# Side-chain swaps in a nanobody against an N-acetyltransferase domain-containing protein

The target was an N-acetyltransferase domain-containing protein from a Gammaproteobacteria bacterium.

Target sequence: MNLAKKSLATSFTTKRLIVRCHEKNDMEPLYEAARESIKQVYPFLPWCHPNYKKNDSKIWLEHSASQWASNNAYNFAIYDKLSGRFIGGCGLNRIDDHPVANLGYWIRSSEMNKGYATEAAIGLIEYGFRNLSFFRIEIIMSVNNPASKLVAEKSGGIFEGILKNRLFLHNTLHDAFLYAVTP

Starting nanobody, numbered sequentially rather than by an antibody scheme: QVQLQESGGGLVQAGDSLRLSCTTSGSIFRISTMGWFRQAPGEEREFGASISNSDYAEYADSVKGRFTISRDNAKNTVYLQMNSLKAEDTAVYYCAAGRLDLVSPDYRYRYWGQGTQVTVSS

Co-folded model of the target and the binder:
């Protein structure tokens, strides 16, 4: 048994969601969700490309576990509490040696526009402050992504500026909005 | 420590083919998107091609149909096959590696090689 994993909470719940560390059995639900979501997710998250395969999910699960073990990133599967349906993913990436993280997320296309992104983000921010001792959580998105901007605002994010040429998506530079939450 | 080493550059004539290779030291190759960029004298560095860790490739319009990117995960090597070379393809070609992340749009090429010169004479 890994006592570090036992002593650190690896999941949290919200009103409708269970948000937990990835498990091997997430491979198939993650694959299915990615395959259905290409049109909506690919423009802003290039990993969700038209040729996404089950092995890509396997590689992500293995990488996620390694990042968690090294305390470099904390990635979660999002499930509907009642139905057990896979909803999407979210996570916190540590920024350098500072107690600061970047928050990212995606929601499968069939479950979009139900407030799940905001619900998961709020819970993850609380988890990051309380369980991971972060003191600042950043949310960045392309200026061309108004849905993610709205999620950041609804999650309590304070606008801090426009970062010029901050994101490189589909081989094109994008300006990004920077939002941050502090305890 | 991650290092990227390009090879295969040289002097060729217009219409010729050339294959570039980039070998990655360290453990990140399998989880990385690999890219080829190029920089002509006096120009900004520009994107040429990329290939995801799952073999999904993208190309700049200027090289589509003439260049093919591929990867060999067993050898930790990415290739750029350049066909029908033109004088305009003259540049230093750089290999780059980017981070795998399914949740964050913070996609950056963090590791870069030193570059290999390709010169196409007319």
């Amino acid at each position: 048994m890994n006592l570090a994993k036992k002593s650190l909470a690896t999941s949290f719940t919200t009103k409708r969601l269970i948000v937990r560390c990835h498990e091997k059995n997430d491979m198939e639900p993650l694959y299915e969700a990615a395959r259905e979501s290409i049109k909506q997710v690919y423009p802003f998250l290039p990993w969700c490309h038209p040729n996404y395969k089950k092995n890509d999910s396997k590689i992500w699960l293995e990488h996620s576990a390694s990042q968690w073990a090294s305390n470099n990133a904390y990635n979660f599967a999002i499930y509907d509490k009642l139905s057990g349906r896979f909803i999407g993913g979210c996570g916190l990436n540590r920024i350098d040696d500072h107690p600061v993280a970047n928050l990212g997320y995606w929601i499968r296309s069939s479950e979009m526009n139900k407030g799940y992104a905001t619900e998961a983000a709020i819970g993850l921010i609380e988890y990051g402050f309380r369980n991971l001792s972060f003191f600042r959580i950043e949310i960045i998105m392309s200026v061309n992504n108004p849905a993610s901007k709205l999620v950041a605002e609804k999650s309590g994010g304070i606008f801090e500026g426009i970062l010029k040429n901050r994101l490189f998506l589909h081989n094109t530079l994008h300006d990004a909005f920077l939002y941050a939450v502090t305890p | 420590q991650v290092q990227l080493q390009e090879s295969g550059g040289g002097l060729v004539q217009a219409g010729d083919s050339l294959r570039l290779s980039c070998t990655t030291s360290g453990s990140i190759f399998r989880i990385s998107t690999m890219g080829w960029f190029r920089q002509a004298p006096g120009e900004e560095r520009e994107f040429g091609a990329s290939i995801s860790n799952s073999d999904y490739a993208e190309y700049a319009d200027s090289v589509k149909g003439r260049f093919t990117i591929s990867r060999d995960n067993a050898k930790n090597t990415v290739y750029l096959q350049m066909n029908s070379l033109k004088a305009e393809d003259t540049a230093v070609y750089y290999c780059a590696a980017g981070r795998l992340d399914l949740v964050s749009p913070d996609y950056r090429y963090r590791y870069w090689g030193q570059g290999t010169q390709v010169t196409v004479s007319s």

All structures and outcomes here came from computational prediction, not from measurement.

## S to P at position 54

The binder's S54, in CDR2, hydrogen-bonded to target H49 and D56. With proline there, the binder was predicted to bind worse than the starting design, which remained the incumbent. P54 only grazed target D56. Proline has no hydroxyl, and the missing hydrogen bonds probably contributed to the decline.

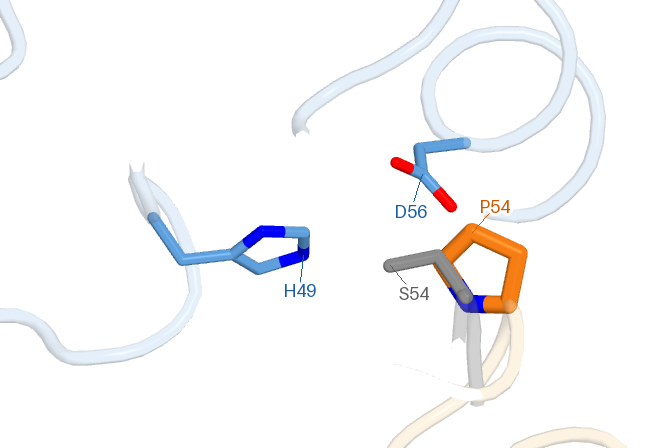
S to P at position 54 beside target H49 and D56, with the old side chain gray, the new one orange and target residues blue. Dashes in these pictures mark polar contacts in a single prediction; the text counts only contacts that most of the models share.

## Y to D at position 56 and R to Y at position 99

The binder's Y56, in CDR2, hydrogen-bonded to target Y42 and packed against H49, P50 and N51, while R99, in CDR3, hydrogen-bonded to target N93. The variant was a far weaker predicted binder than the incumbent and was discarded.

The new aspartate scarcely reached target Y42, and the new tyrosine lay against target H63. Despite some added packing elsewhere, binder S54 lost its hydrogen bonds and F37 left target F168. Removing the ring at 56 may have unsettled CDR2, although neither swap was tested alone.

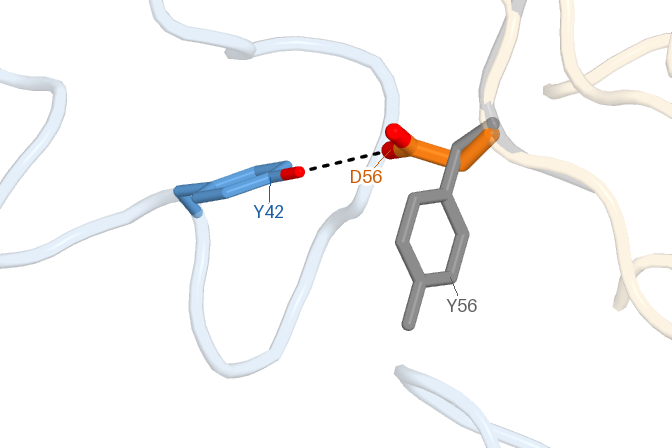
Y to D at position 56 near target Y42, with the old binder laid onto the new pose.

## Y to F at position 107 and R to K at position 108

In CDR3, the binder's Y107 brushed target F168, and R108 sat near the similarly charged target R166. The variant's modelled binding paralleled the incumbent's, and neither swap was kept. F107 had no persistent target contact, and K108 preserved the pairing of positive charges, so these conservative swaps apparently changed little.

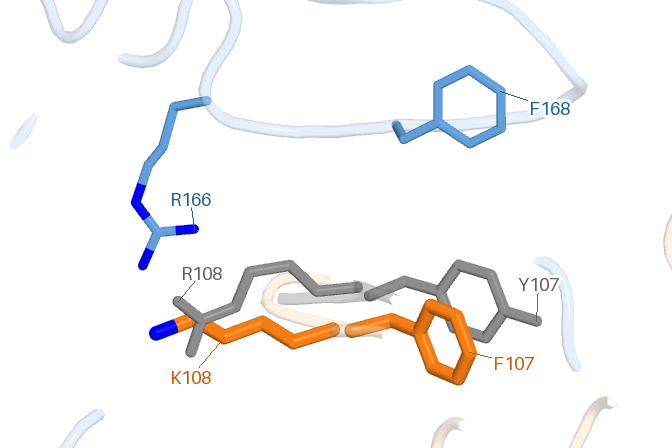
Y to F at position 107 and R to K at position 108, with target R166 and F168.

## S to T at position 50

The binder's S50, in CDR2, had no lasting contact with the target. Threonine helped predicted binding, and this variant became the incumbent. T50 lightly touched target N171, while binder D106 stopped packing against target I140. These contacts did not explain the gain.

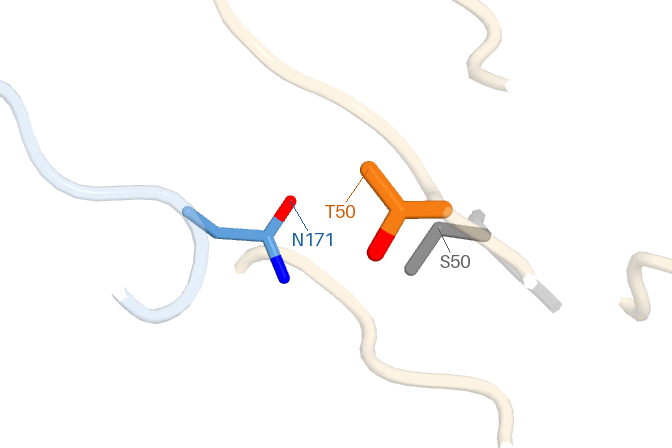
S to T at position 50, with target N171.

## S to T at positions 54 and 104

The binder's S54 hydrogen-bonded to target H49 and D56, and S104, in CDR3, to target N102. The computed effect of the two threonines on binding was negative, so the incumbent stood.

T54 bonded to and packed against target D56 but lost H49. T104 exchanged its hydrogen bond for packing against target G104, and binder V103 left target G89. The added methyl groups may have made the hydroxyls harder to position.

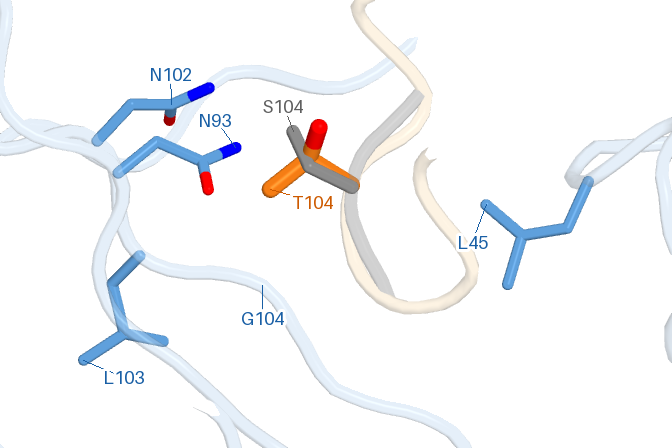
S to T at position 104, with target L45, N93, N102, L103 and G104.

## S to K at position 104 and P to L at position 105

Beside the binder's S104, with its bond to target N102, P105 packed against target L45 and L167. The expected effect of these swaps on affinity was detrimental, and both were dropped.

K104 lay against target N93 without the hydrogen bond, L105 met target M141 and L167, and binder L100 left target H63. Enlarging two neighboring residues together may have displaced the loop.

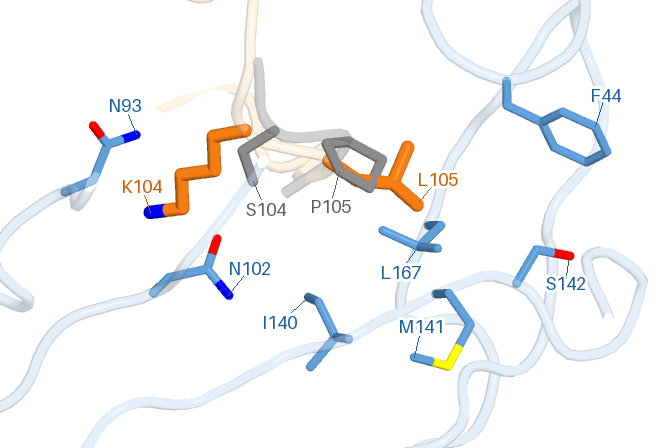
S to K at position 104 and P to L at position 105, with target residues including N93, N102, M141 and L167.

## G to R at position 98 and V to S at position 103

In CDR3, the binder's G98 made no stable target contact. V103 packed against target G89, C90 and G104 and formed a backbone-to-backbone hydrogen bond with target Y105. With both swaps, the binder was predicted to bind better, making this the new incumbent.

S103 kept the backbone pairing and the C90 packing, and added hydrogen bonds to target N75 and the backbone of C90. R98 made no stable contact either. Nearby, binder P105 shifted from target L45 to N102, D101 gained packing on target W60, and S104 lost its bond. A small hydroxyl plausibly suited the polar groups around position 103, but an indirect contribution from R98 could not be excluded.

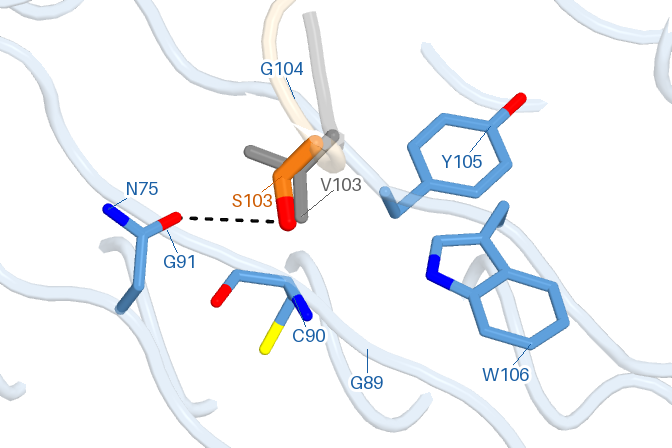
V to S at position 103, with target residues including N75, C90, G104 and Y105.

## L to F at position 102

The binder's L102, in CDR3, packed against target L30, W47 and W60 and hydrogen-bonded to W47 through its backbone. The phenylalanine variant was a weaker predicted binder than the incumbent and was set aside.

F102 preserved those contacts and reached target Y52, and binder S104 regained its bond. However, binder D101 lost target W60, and P105 lost target N102 and G104. The ring seemed to fit the hydrophobic site, but at a cost to its neighbors in this version of the loop.

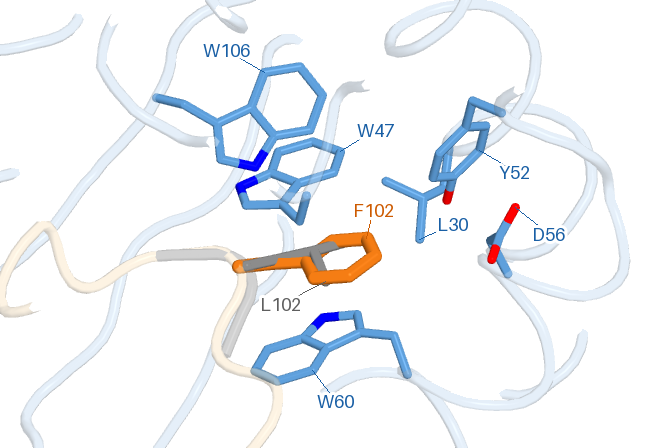
L to F at position 102, with target residues including L30, W47, Y52 and W60.

## Y to R at position 56 and D to P at position 106

The binder's Y56 contacted target Y42, H49, P50 and N51. D106, in CDR3, formed a salt bridge with target R166 and, in this incumbent, again packed against I140. The variant's modelled binding fell far below the incumbent's, and it was rejected.

No reliable pose emerged, so new contacts could not be assigned. Losing an aromatic ring and a complementary charge together was a plausible cause.

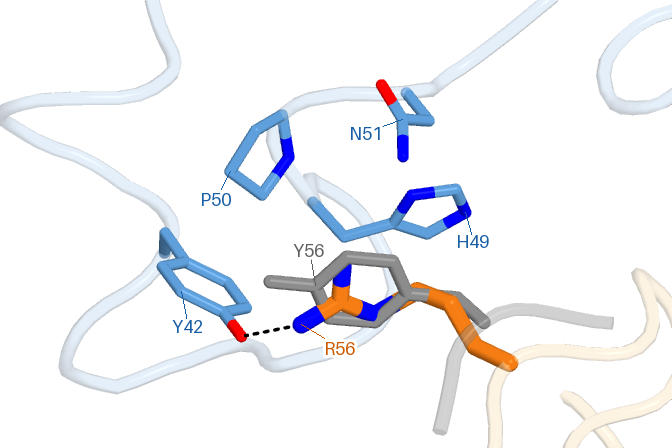
Y to R at position 56, with target Y42, H49, P50 and N51.

## I to Y at position 31, L to K at position 100 and P to I at position 105

The binder's I31, in CDR1, packed against target H63, L100 against target W60, and P105 against target N102 and G104. The three swaps greatly hurt predicted binding and were not retained.

Y31 added target I59, and K100 traded its packing for a salt bridge with target D56, but I105 only skimmed target N102 and I140. Binder D106 lost target I140, and Y107 lost hydrogen bonds that it made in the incumbent to the backbones of target W47 and F168. The new contacts apparently failed to offset a loosened CDR3.

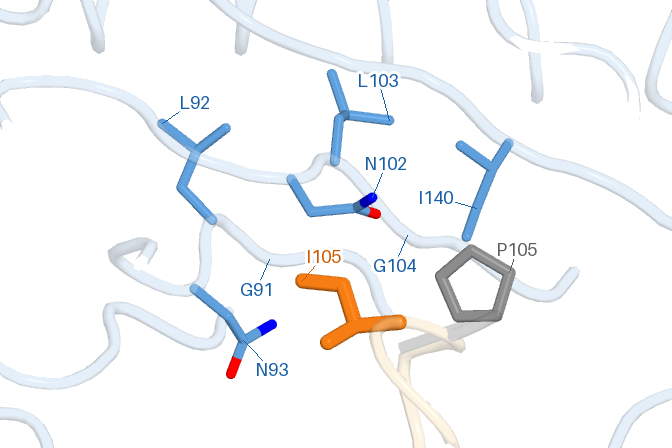
P to I at position 105, with target residues including N102, G104 and I140.

## N to G at position 53, S to F at position 104 and Y to F at position 107

The binder's N53, in CDR2, grazed target I59, and S104 grazed target L45, N93 and N102. Y107 packed against target L45, P46 and L169 and bonded to the W47 and F168 backbones. The computed effect on binding was strongly negative, leaving the incumbent in place.

G53 lost contact, F104 pressed against target N102, and F107 moved to target N165 through F168 without either hydrogen bond. Binder S103 lost its bond to target N75, and P105 lost its packing. Bulk at 104 may have distorted the loop, although the swaps were not separated.

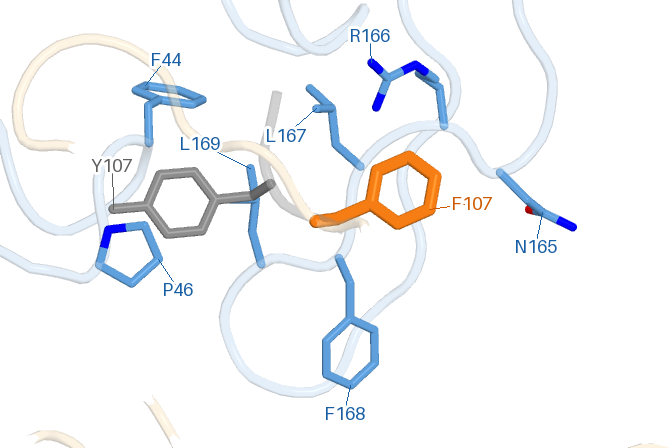
Y to F at position 107, with target residues including P46, R166, F168 and L169.

## P to A at position 105 and Y to E at position 107

The binder's P105 rested against target N102 and G104, and Y107 spanned target L45, P46, W47, F168 and L169. The expected effect of the pair on affinity was detrimental, and neither was carried forward.

A105 made only glancing contacts. E107 kept the backbone pairing with target F168 and lay against L167 and L169, while binder D106 left target I140. Despite new hydrogen bonds from binder R98 and S104, thinner packing and a carboxylate among leucines probably counted against the variant.

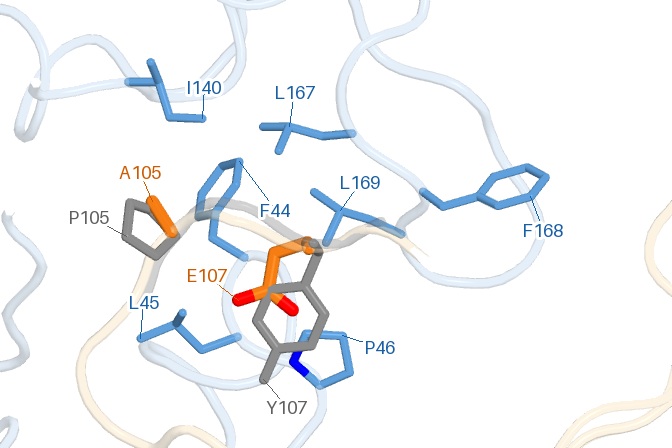
P to A at position 105 and Y to E at position 107, with target residues including L45, P46, F168 and L169.

## N to G at position 53, D to K at position 101 and D to Y at position 106

The binder's N53 brushed target I59, D101 packed against target W60 and hydrogen-bonded to N93, and D106 engaged target I140 and R166. With these swaps, the binder was predicted to bind far worse, and the incumbent stayed.

G53 had no lasting contact, and K101 only skimmed target W47, W60 and N93. Y106 packed against target N102, I140 and R166 but could not form the salt bridge. Removing both carboxylates, and with them their polar contacts, was a likely cause.

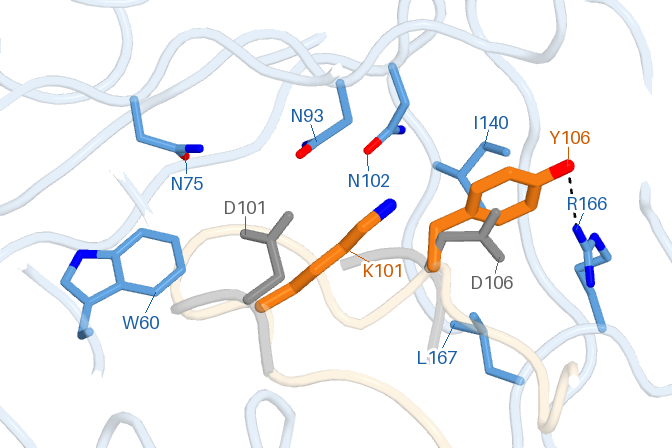
D to K at position 101 and D to Y at position 106, with target residues including W60, N93, I140 and R166.

## P to S at position 105 and D to S at position 106

The binder's P105 packed against target N102 and G104, next to the salt bridge between binder D106 and target R166. The double-serine variant was a weaker predicted binder and was discarded.

S105 hydrogen-bonded to target N102 and the backbones of L103 and I140, and S106 to target R166. Binder N53 and S103 also gained bonds, though Y107 lost its bond to target W47. The added neutral hydrogen bonds apparently did not compensate for the lost charge pair and packing.

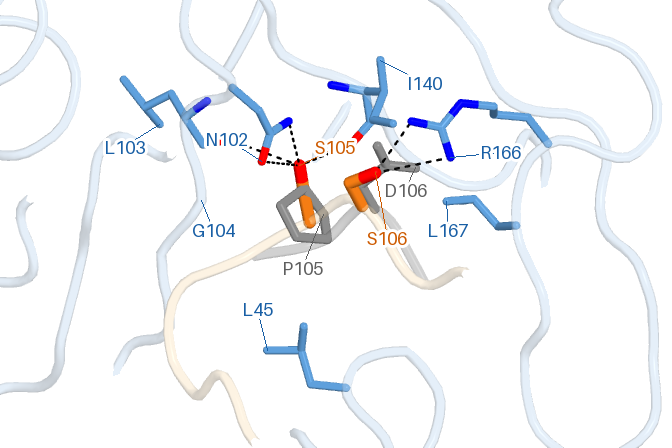
P to S at position 105 and D to S at position 106, with target residues including N102, L103, I140 and R166.

## S to K at position 54 and Y to A at position 56

The binder's S54 bonded to target H49 and D56, and Y56 contacted target Y42, H49, P50 and N51. The variant's modelled binding greatly underperformed the incumbent's, so it was dropped. Its position on the target could not be predicted with confidence, perhaps because both the hydroxyl and the ring that held this part of CDR2 were gone.

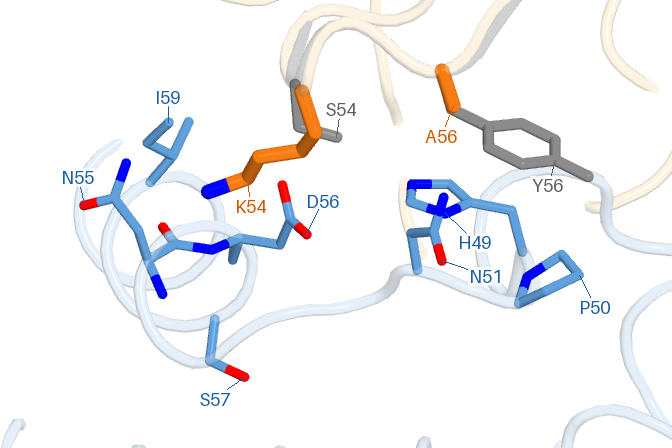
S to K at position 54 and Y to A at position 56 near target H49, P50, N51 and D56, with the variant laid onto the earlier design's pose.

## R to S at position 30

The binder's R30, in CDR1, had formed a salt bridge with target E62 in the starting design but only grazed I59 and E62 in the incumbent. Serine neither helped nor hurt predicted binding and was not adopted. S30 made no persistent contact, suggesting that the arginine had been contributing little by this stage.

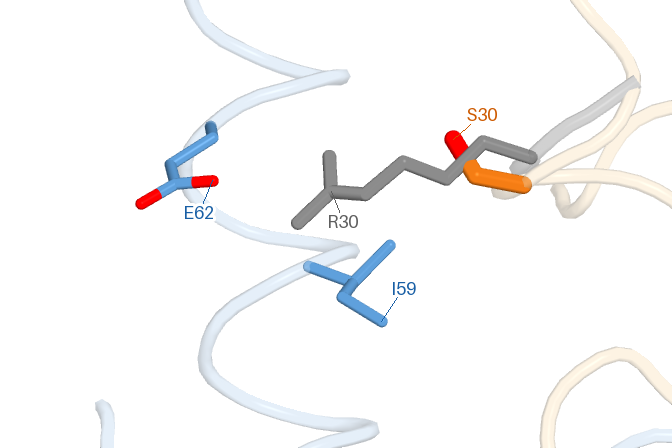
R to S at position 30, with target I59 and E62.

## L to F at position 102, P to K at position 105 and Y to V at position 107

The binder's L102 sat among target L30, W47 and W60, P105 against target N102 and G104, and Y107 across target L45, P46, W47, F168 and L169. The computed effect on binding was positive, and the variant became the incumbent.

F102 again added target Y52. K105 packed against target L45 and S148 and hydrogen-bonded to the backbone of target Y105. V107 retained target P46, L169 and the backbone pairing with F168. Binder S104 regained its bond to target N102, while Y56 lost its bond to target Y42 and D101 its packing on W60.

Because F102 alone had been unfavorable, the gain probably depended on one or both accompanying swaps. Lysine may have supplied the reach to replace the proline packing that the ring had earlier disturbed.

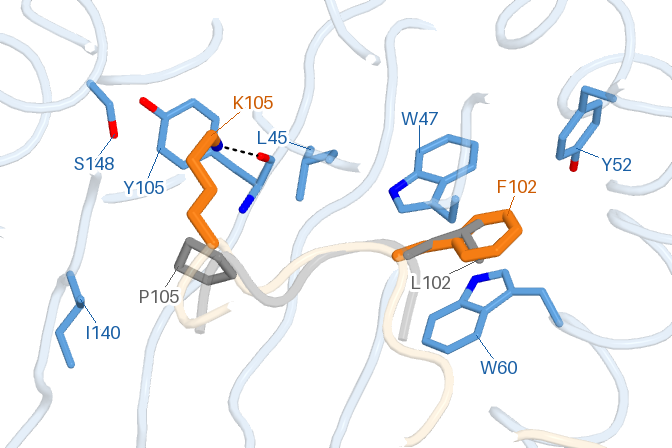
L to F at position 102 and P to K at position 105, with target residues including L45, W47, Y52, W60, Y105 and S148.

## Y to Q at position 56 and D to W at position 106

The binder's Y56 packed against target H49, P50 and N51, and D106 still engaged target I140 and R166. The expected effect of the swaps on affinity was highly detrimental, and the incumbent was kept.

Q56 touched target H49 and N51 and bonded to the N51 backbone, but lost P50. W106 packed against target N102 and R166 with no salt bridge. CDR2 gained other hydrogen bonds, while binder S54, E58 and S104 lost theirs to target H49, Y42 and N102, respectively. Losing the tyrosine ring and the negative charge again seemed the likeliest explanation.

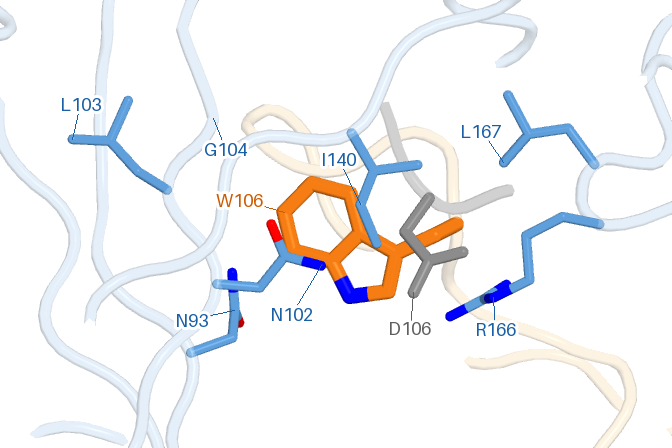
D to W at position 106, with target residues including N102, I140 and R166.

## Final design and the target's preferences

The best design carried six swaps: S to T at position 50, G to R at 98, L to F at 102, V to S at 103, P to K at 105 and Y to V at 107. It was predicted to bind far better than the starting nanobody, with a confidently modelled interface.

Final sequence: QVQLQESGGGLVQAGDSLRLSCTTSGSIFRISTMGWFRQAPGEEREFGATISNSDYAEYADSVKGRFTISRDNAKNTVYLQMNSLKAEDTAVYYCAARRLDFSSKDVRYRYWGQGTQVTVSS

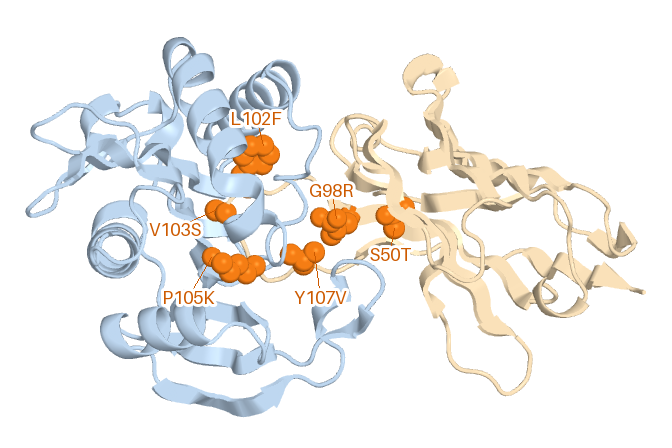
The whole final complex, with the target pale blue, the binder pale orange and side chains that differ from the start as orange spheres.

In CDR2, the predictions favored serine at binder position 54 for bonding to target H49 and D56, and tyrosine at 56 for packing against target H49, P50 and N51. Threonine at 50 was also favored, for unclear reasons. Binder E58 bonded to target Y42 and H170, and F37, F47 and Y109 packed against target F168, but these positions were never varied.

In CDR3, the predictions favored a hydrophobic side chain at 102 among target L30, W47 and W60, small hydroxyls at 103 and 104 facing target N75 and N102, and aspartates at 101 and 106 facing target N93 and R166. Lysine at 105 and valine at 107 were favored as a set with F102, preserving the loop's backbone pairing with target Y105 and F168.

The predictions argued against replacing binder S54, enlarging S104 or introducing F102 alone. Every variant that removed Y56 or the charge at 106 also fared worse, although those swaps always came with others. Extra hydrogen bonds or bulk did not make up for those losses in the models.